Nanobody variants against a YdhG-like protein

The target is a YdhG-like domain-containing protein from Pseudomonadota.

Target sequence: MTNRTTASDADVDAFIDAVSDPVRREDARAVRALYERVSGEPARMWGSSIVGCGEYAYRASGKDQRMCSIGFSPRKAETVLYLAQDFPGKTDLLAQLGPHRTGVGCVYVKRLDKIDAGVLERLVAAAFAALQATG

Starting nanobody, numbered sequentially along the chain: QVQLQESGGGLVQPGGSLRLSCAASGFTFSDRNMYWVRQAPEKGLEWVSTILKDGSSTYYKESVKGRFTVSRDNAKNTLYLQMNSLKPEDAAQYYCATNNRKNRSKGFPYRGQGTQVTVSS

Predicted structure:
Amino acid sequence: MTNRTTASDADVDAFIDAVSDPVRREDARAVRALYERVSGEPARMWGSSIVGCGEYAYRASGKDQRMCSIGFSPRKAETVLYLAQDFPGKTDLLAQLGPHRTGVGCVYVKRLDKIDAGVLERLVAAAFAALQATG
Amino acid sequence: QVQLQESGGGLVQPGGSLRLSCAASGFTFSDRNMYWVRQAPEKGLEWVSTILKDGSSTYYKESVKGRFTVSRDNAKNTLYLQMNSLKPEDAAQYYCATNNRKNRSKGFPYRGQGTQVTVSS
């Protein structure tokens, strides 16, 4: 199924407040605050579970699609960061971040207090700026 | 409407310094994060630096970190880029840029005309 993620006016505060695990909820608040600072834009819901800032266009399945420039999703066991697949310095920043896993366009972090907050901030800022430059 | 005017470019030798300025008008400068981007001939637009709206944090492309310093004077509606230890690979047209919060689905829609930085080898 290609049920694409789209931006909505759904309440980001309500979504984050409903996260039951206190660590996940506080991490979601921190990531949202970081994303809003770095982007200069308010966060919006994208689909049912992604909180994101900014927007870019891409082509998939023969259609023009839109996605947030930087996004995250608080999941049961970890926070998923949706960041550009390639941008200058990504590999070096990830090497300095602390415990994480990677996937295609994803960085998975179990707890923010176990990673370097400054490196995370630089990672997010570089990812956001890289997509802004291509747009 | 948003207007950005870059200045301060020029010709320098490798190892030299330049200070770029960007005069902003038509929006509340202190409410916007600001960016420096650059474009070399036959290359795409490349992010160089970000400074948050209140000046509290700055971020740099790794290859310029330690050589370039972005700053802003919100009272003068002016953005600056101090470029030290310039290298031939820094030669490019430099632009200041911002996001439009009213049109948040777009990237860097607002850039000035740019100012040319040329580094002789």
């Amino acid at each position: 199924m290609t049920n694409r993620t789209t931006a909505s006016d759904a309440d980001v505060d309500a979504f984050i407040d409903a996260v039951s695990d206190p660590v996940r909820r506080e991490d979601a608040r921190a990531v949202r605050a970081l994303y809003e600072r770095v982007s200069g834009e308010p966060a919006r819901m994208w689909g049912s579970s992604i909180v994101g800032c900014g927007e870019y266009a891409y082509r998939a399945s023969g259609k023009d699609q839109r996605m947030c420039s930087i996004g995250f999703s608080p999941r049961k066991a970890e926070t998923v960061l949706y960041l550009a697949q390639d941008f200058p310095g990504k590999t070096d920043l990830l090497a300095q971040l602390g415990p994480h896993r990677t996937g295609v366009g994803c960085v998975y972090v179990k707890r923010l207090d176990k990673i370097d907050a400054g490196v995370l901030e630089r990672l997010v800022a570089a990812a956001f700026a890289a997509l802004q430059a291509t747009g | 409407q948003v207007q950005l005017q870059e200045s301060g470019g020029g010709l320098v030798q490798p190892g030299g310094s330049l200070r770029l300025s960007c005069a902003a008008s038509g929006f509340t400068f202190s409410d916007r994060n600001m960016y420096w981007v650059r474009q070399a001939p036959e290359k795409g637009l490349e992010w160089v630096s970000t400074i948050l709206k209140d000046g509290s944090s700055t971020y740099y492309k790794e290859s310029v970190k330690g050589r370039f310093t972005v700053s802003r004077d919100n009272a003068k509606n002016t953005l600056y880029l101090q470029m030290n230890s310039l290298k031939p690979e820094d030669a490019a047209q430099y632009y200041c840029a911002t996001n439009n919060r009213k049109n948040r689905s777009k990237g860097f829609p607002y850039r000035g005309q740019g100012t040319q930085v040329t580094v002789s080898s």

All structures and binding outcomes here are computed, not measured.

1. What does N33E/F108E do, given that Asn33 in CDR1 hydrogen-bonds to the backbone of target Arg37 and Val38, and Phe108 in CDR3 rests on target Gln132 and Ala133? The variant underperforms the start in silico and has no reliable pose. Negative charge may suit neither site, but the two effects cannot be separated.

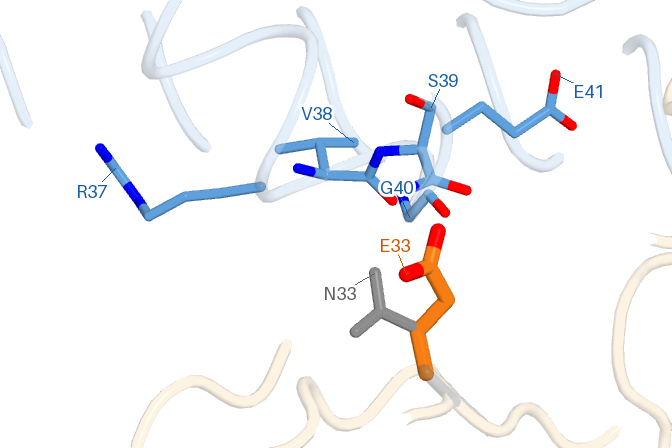
N33E is overlaid on the earlier pose near target Arg37 and Val38, with the old side chain gray, the new one orange and target residues blue. These views use one predicted model apiece and draw its polar contacts as dashes; only those that persist from model to model count as bonds in the text.

2. How does R101N/R104W fare in CDR3, where Arg101 hydrogen-bonds to the backbone of target Gly40 and Arg104 lies against the like-charged target Arg44? It is a poorer predicted binder than the start. Its placement is uncertain, so contacts cannot show which mutation is responsible.

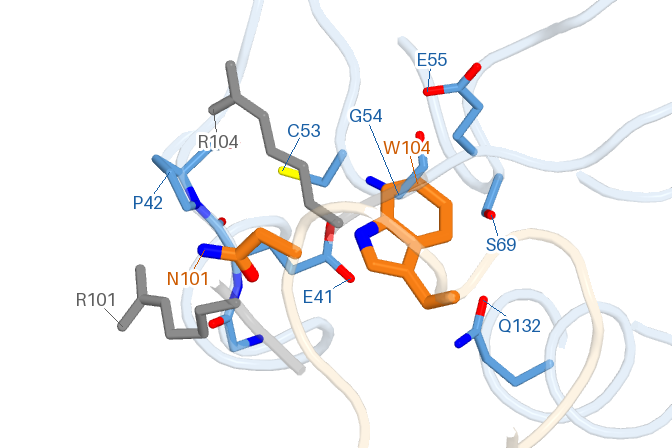
R101N/R104W is overlaid on the earlier pose near target Gly40, Glu41 and Glu55.

3. What follows from Y59R in CDR2, where Tyr59 hydrogen-bonds to target Glu121 and lies along Glu121, Arg122 and Ala125? The result is inferior by the score, with no dependable binding mode. Arginine probably lacks the ring's fit against this helix and may be repelled by target Arg122.

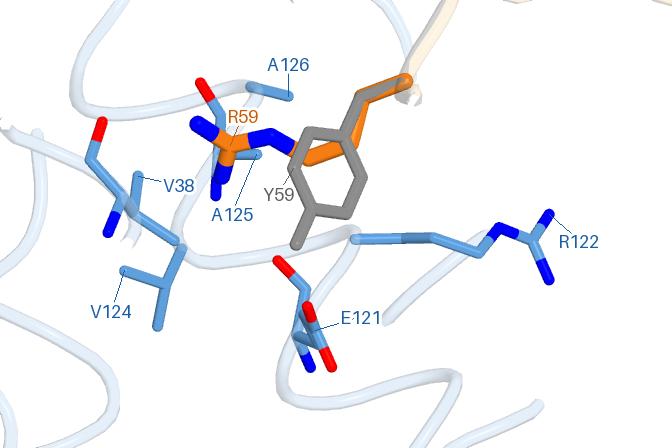
Y59R is overlaid on the earlier pose near target Glu121, Arg122 and Ala125.

4. Can N33T stand in for the asparagine that bonds to the backbone of target Arg37 and Val38? This variant is expected to be a weaker binder, and its pose is unresolved. Threonine's shorter, branched side chain may not reach those backbone groups.

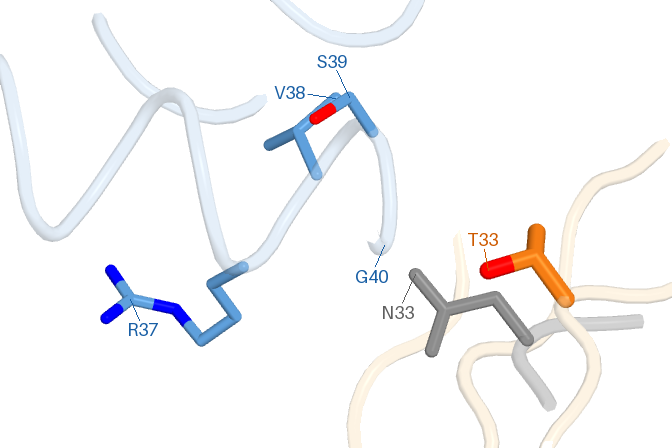
N33T is shown with target Arg37 through Gly40.

5. Does S105T matter in CDR3, where Ser105 only grazes target Glu55 and Arg66? The score is about level, and the start remains the running best. Thr105 makes no lasting target contact, so its extra methyl probably has little to act on.

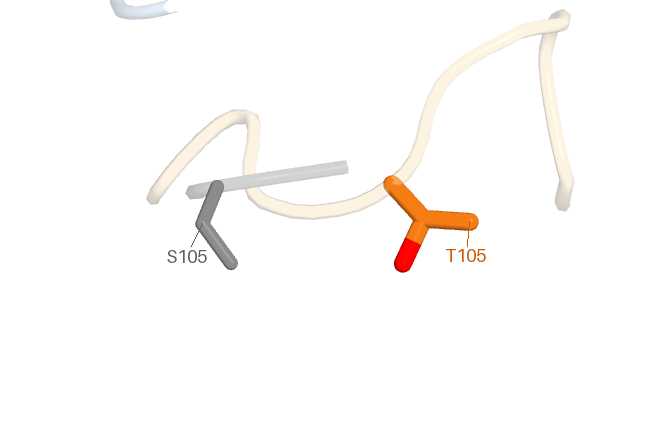
S105T is shown with the old binder overlaid on the new pose and no target residue within drawing range.

6. What happens with G107T, at a CDR3 glycine that brushes target Gln132? In silico it underperforms, and no convincing complex emerges. The loop may need glycine's small size or backbone freedom here.

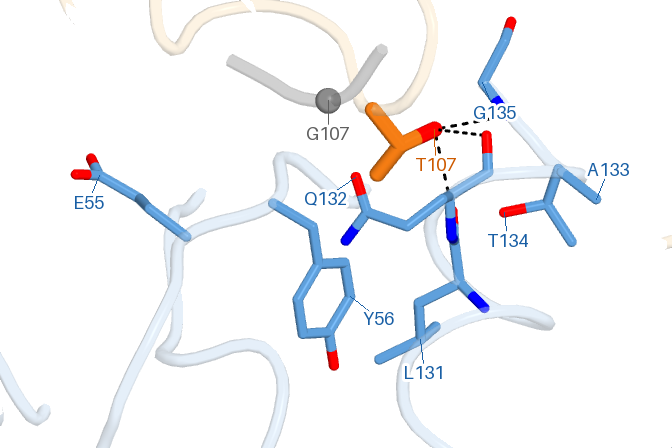
G107T is shown with target Glu55, Gln132 and Ala133.

7. What if N33Y puts a ring where Asn33 bonds to the backbone of target Arg37 and Val38? A poorer predicted binder results, with an unsettled pose. As with threonine, the likely cost is the loss of the amide's hydrogen-bonding geometry.

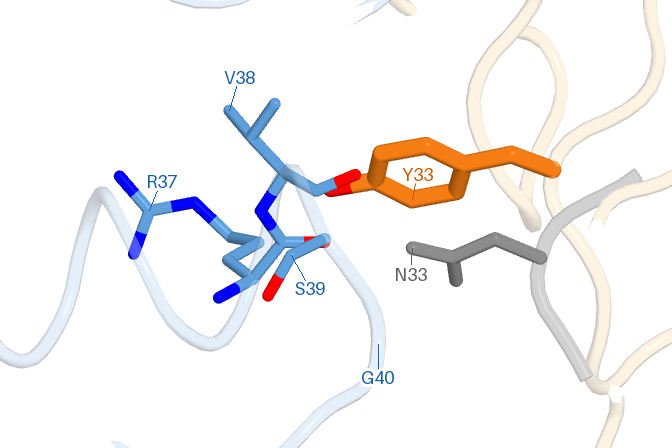
N33Y is shown with target Arg37 through Gly40.

8. How does L52S/R104H compare, when Leu52 in CDR2 leans on target Arg37 and Arg104 on target Arg44? By the score it is inferior to the start, and it cannot be placed reliably. Losing leucine's nonpolar contact could matter, though neither mutation is tested alone.

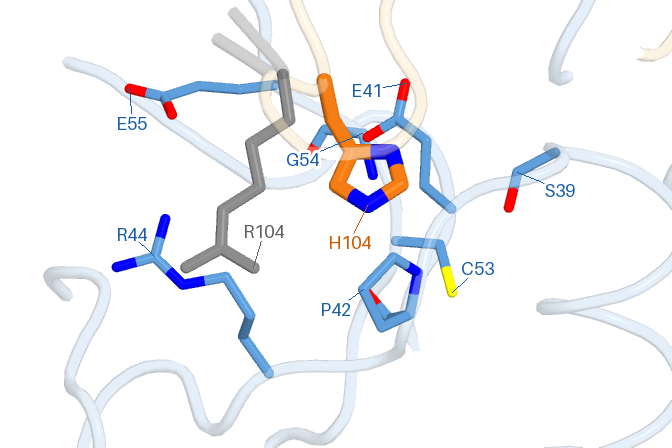
R104H is overlaid on the earlier pose near target Arg44 and Glu55.

9. What comes of N103K, at a CDR3 asparagine with no persistent target contact? It outperforms the start in silico by a wide margin and becomes the running best. Lys103 only skims target Glu41, but elsewhere binder Tyr35, Glu62 and Arg104 gain contacts with target Phe128, Gly89 and Glu55, respectively. The benefit may come from a better seating of the whole nanobody, since the lysine's own contact hardly explains it.

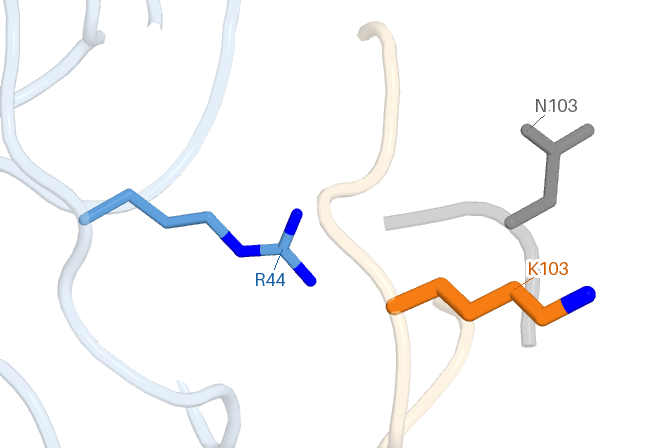
N103K is shown near target Arg44, with the old binder overlaid on the new pose.

10. What does Y59H/G107S do, with Tyr59 on the target's Glu121 helix and the Gly107 backbone now hydrogen-bonded to target Glu55 and Gln132? The variant is expected to be a much weaker binder than the running best and lacks a trustworthy pose. Either mutation could be responsible, as steps 3 and 6 suggest that both positions are sensitive.

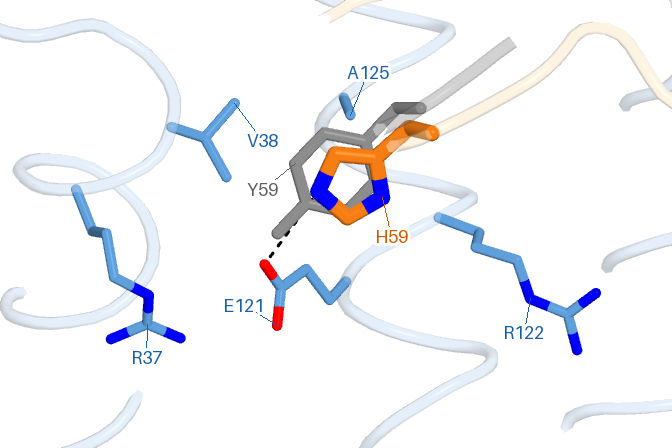
Y59H is shown with target Glu121, Arg122 and Ala125.

11. How does N33D fare, keeping the shape of the asparagine that bonds to the backbone of target Arg37 and Val38? It is far inferior by the score, with no well-defined complex. Aspartate lacks the amide's hydrogen-bond donor and would plausibly face backbone carbonyl oxygens with a negative charge.

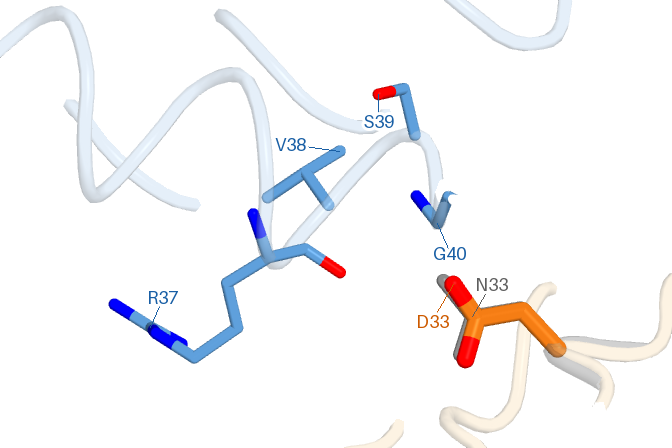
N33D is overlaid on the earlier pose near target Arg37 and Val38.

12. What is the effect of N100H in CDR3, where Asn100 lightly touches target Glu41? This is a much poorer predicted binder. His100 holds no steady contact, binder Asn99 trades its hydrogen bonds to target Ser39 and Glu41 for one to Gln132, and binder Glu62 leaves target Gly89. The larger ring may displace the neighboring loop residues.

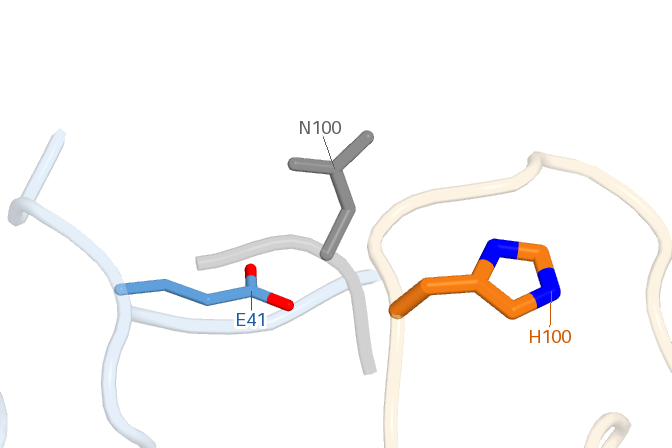
N100H is shown with target Glu41.

13. What is the effect of N100D, at that same asparagine beside target Glu41? The variant is superior by the score and becomes the running best, with N103K retained. Asp100 only grazes target Gly40 and Glu41, while binder Ser105 replaces Asn99 as a hydrogen-bond partner of Glu41. An acid near a glutamate offers no obvious attraction, so the gain may lie in the loop's shape.

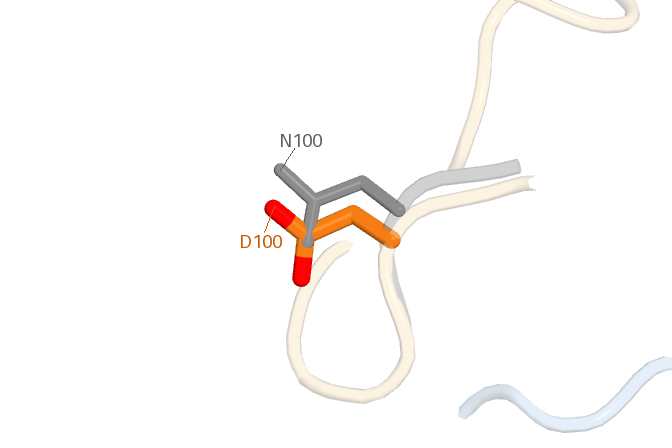
N100D is shown with no target residue within drawing range.

14. Where does R101G/R104G lead, now that Arg101 just brushes target Gly40 through Pro42, and Arg104 meets target Ala7 and Arg44 and forms a salt bridge with Glu55? The design is expected to be a stronger binder, and both mutations join the running best. Gly101 keeps the light contacts, and the Gly104 backbone hydrogen-bonds to target Glu41. Binder Lys103 gains contact with target Pro42 and binder Ser105 bonds to target Gln132, while binder Leu45 leaves target Ala133. Added flexibility and less repulsion from target Arg44 may outweigh the lost salt bridge, though neither glycine can be credited alone.

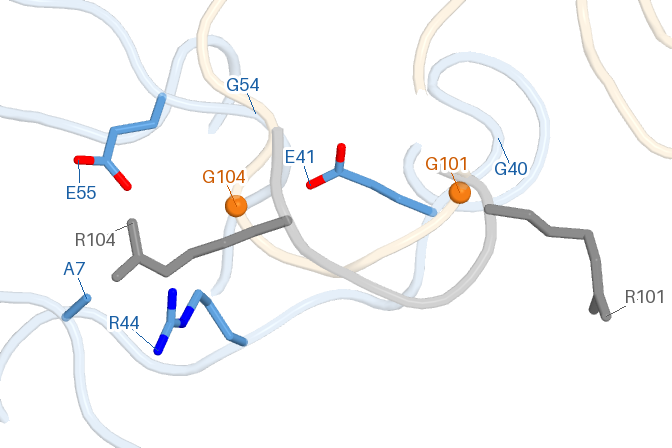
R101G/R104G is shown with target Glu41, Arg44 and Glu55.

15. What about K106S in CDR3, where Lys106 lies against target Glu55 and the like-charged Arg66? It underperforms the running best in silico. Ser106 hydrogen-bonds to Arg66, but binder Ser105 loses a bond to target Gln132. Lysine's long side chain may do more to steady the loop than its charge costs.

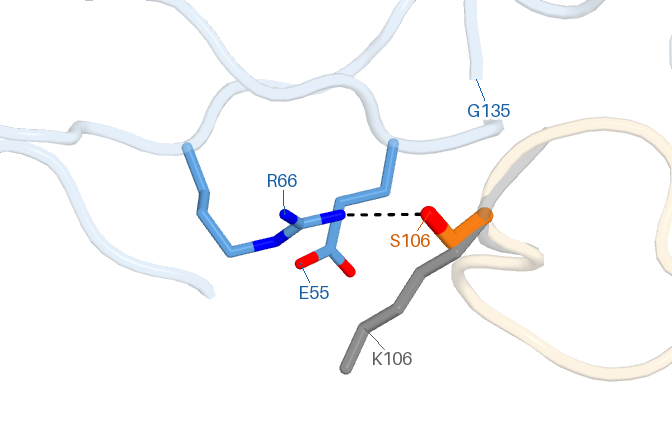
K106S is shown with target Glu55, Arg66 and Gly135.

16. How does S56D/G101P compare, when Ser56 in CDR2 has no stable target contact and Gly101 skims target Gly40 through Pro42? Predicted binding is about equal, so the running best stays. Asp56 remains unengaged and Pro101 keeps the light contacts. Binder Tyr35 and Asn99 gain hydrogen bonds to target Ser39 and Glu41, respectively, while binder Gly104 and Ser105 lose bonds to Glu41 and binder Lys103 leaves target Pro42. These shifts may roughly cancel.

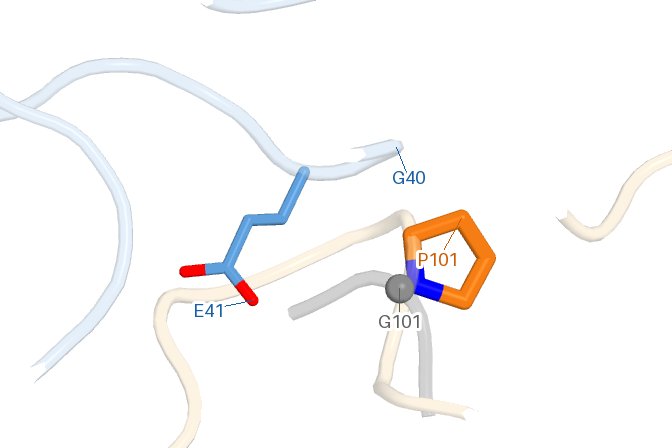
G101P is shown with target Gly40 and Glu41.

17. What does F108V do where Phe108 covers target Ala129, Gln132 and Ala133? A far poorer predicted binder results, without a reliable pose. Valine is nonpolar but probably too small to span this helix face.

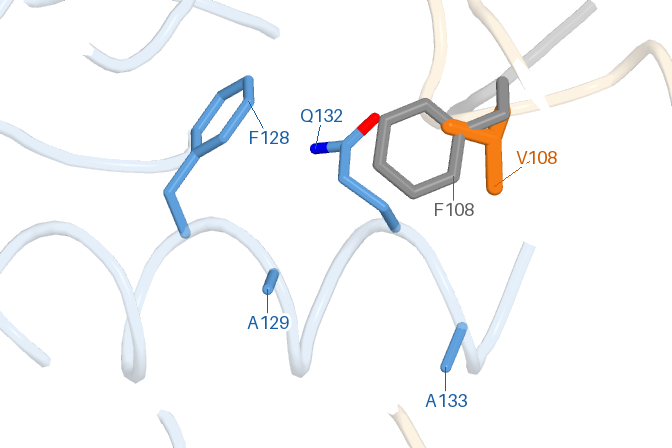
F108V is shown with target Ala129, Gln132 and Ala133.

18. What follows from K103W/F108M, with Lys103 against target Pro42 and Arg44, and Phe108 on target Ala129, Gln132 and Ala133? In silico it underperforms heavily, and its placement is uncertain. Losing the phenylalanine ring may again be costly, but tryptophan's bulk could also contribute.

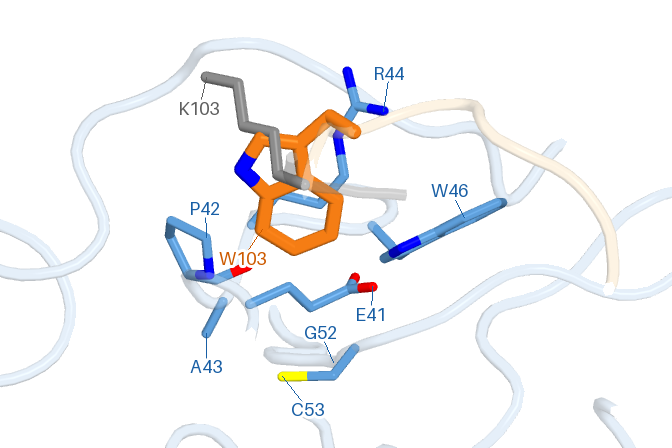
K103W is overlaid on the earlier pose near target Glu41, Pro42 and Arg44.

The overall best carries N100D/R101G/N103K/R104G. It is a far better predicted binder than the start, with a confidently modelled interface.

Its sequence: QVQLQESGGGLVQPGGSLRLSCAASGFTFSDRNMYWVRQAPEKGLEWVSTILKDGSSTYYKESVKGRFTVSRDNAKNTLYLQMNSLKPEDAAQYYCATNDGKKGSKGFPYRGQGTQVTVSS

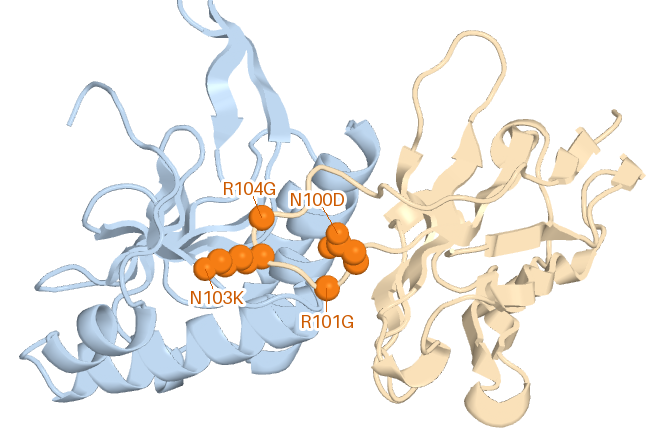
The whole final complex shows the target in pale blue, the binder in pale orange and side chains that differ from the start as orange spheres.

The predictions favor a binder with an amide at position 33 for the backbone of target Arg37 and Val38, tyrosine at 59 for target Glu121, Arg122 and Ala125, and phenylalanine at 108 for target Ala129, Gln132 and Ala133. Binder Tyr35, Trp47 and Leu52 add packing against the helices, though none is tested alone.

In CDR3, they favor Asp100, lysines at 103 and 106, and glycine at 107, with glycines preferred to the arginine pair at 101 and 104. This loop reaches target Glu41, Glu55 and Gln132 largely through its backbone. The changes they disfavor are replacing Asn33, even with aspartate, trading the rings at 59 and 108 for arginine and valine respectively, placing histidine at 100, shortening Lys106 to serine and giving Gly107 a branched side chain.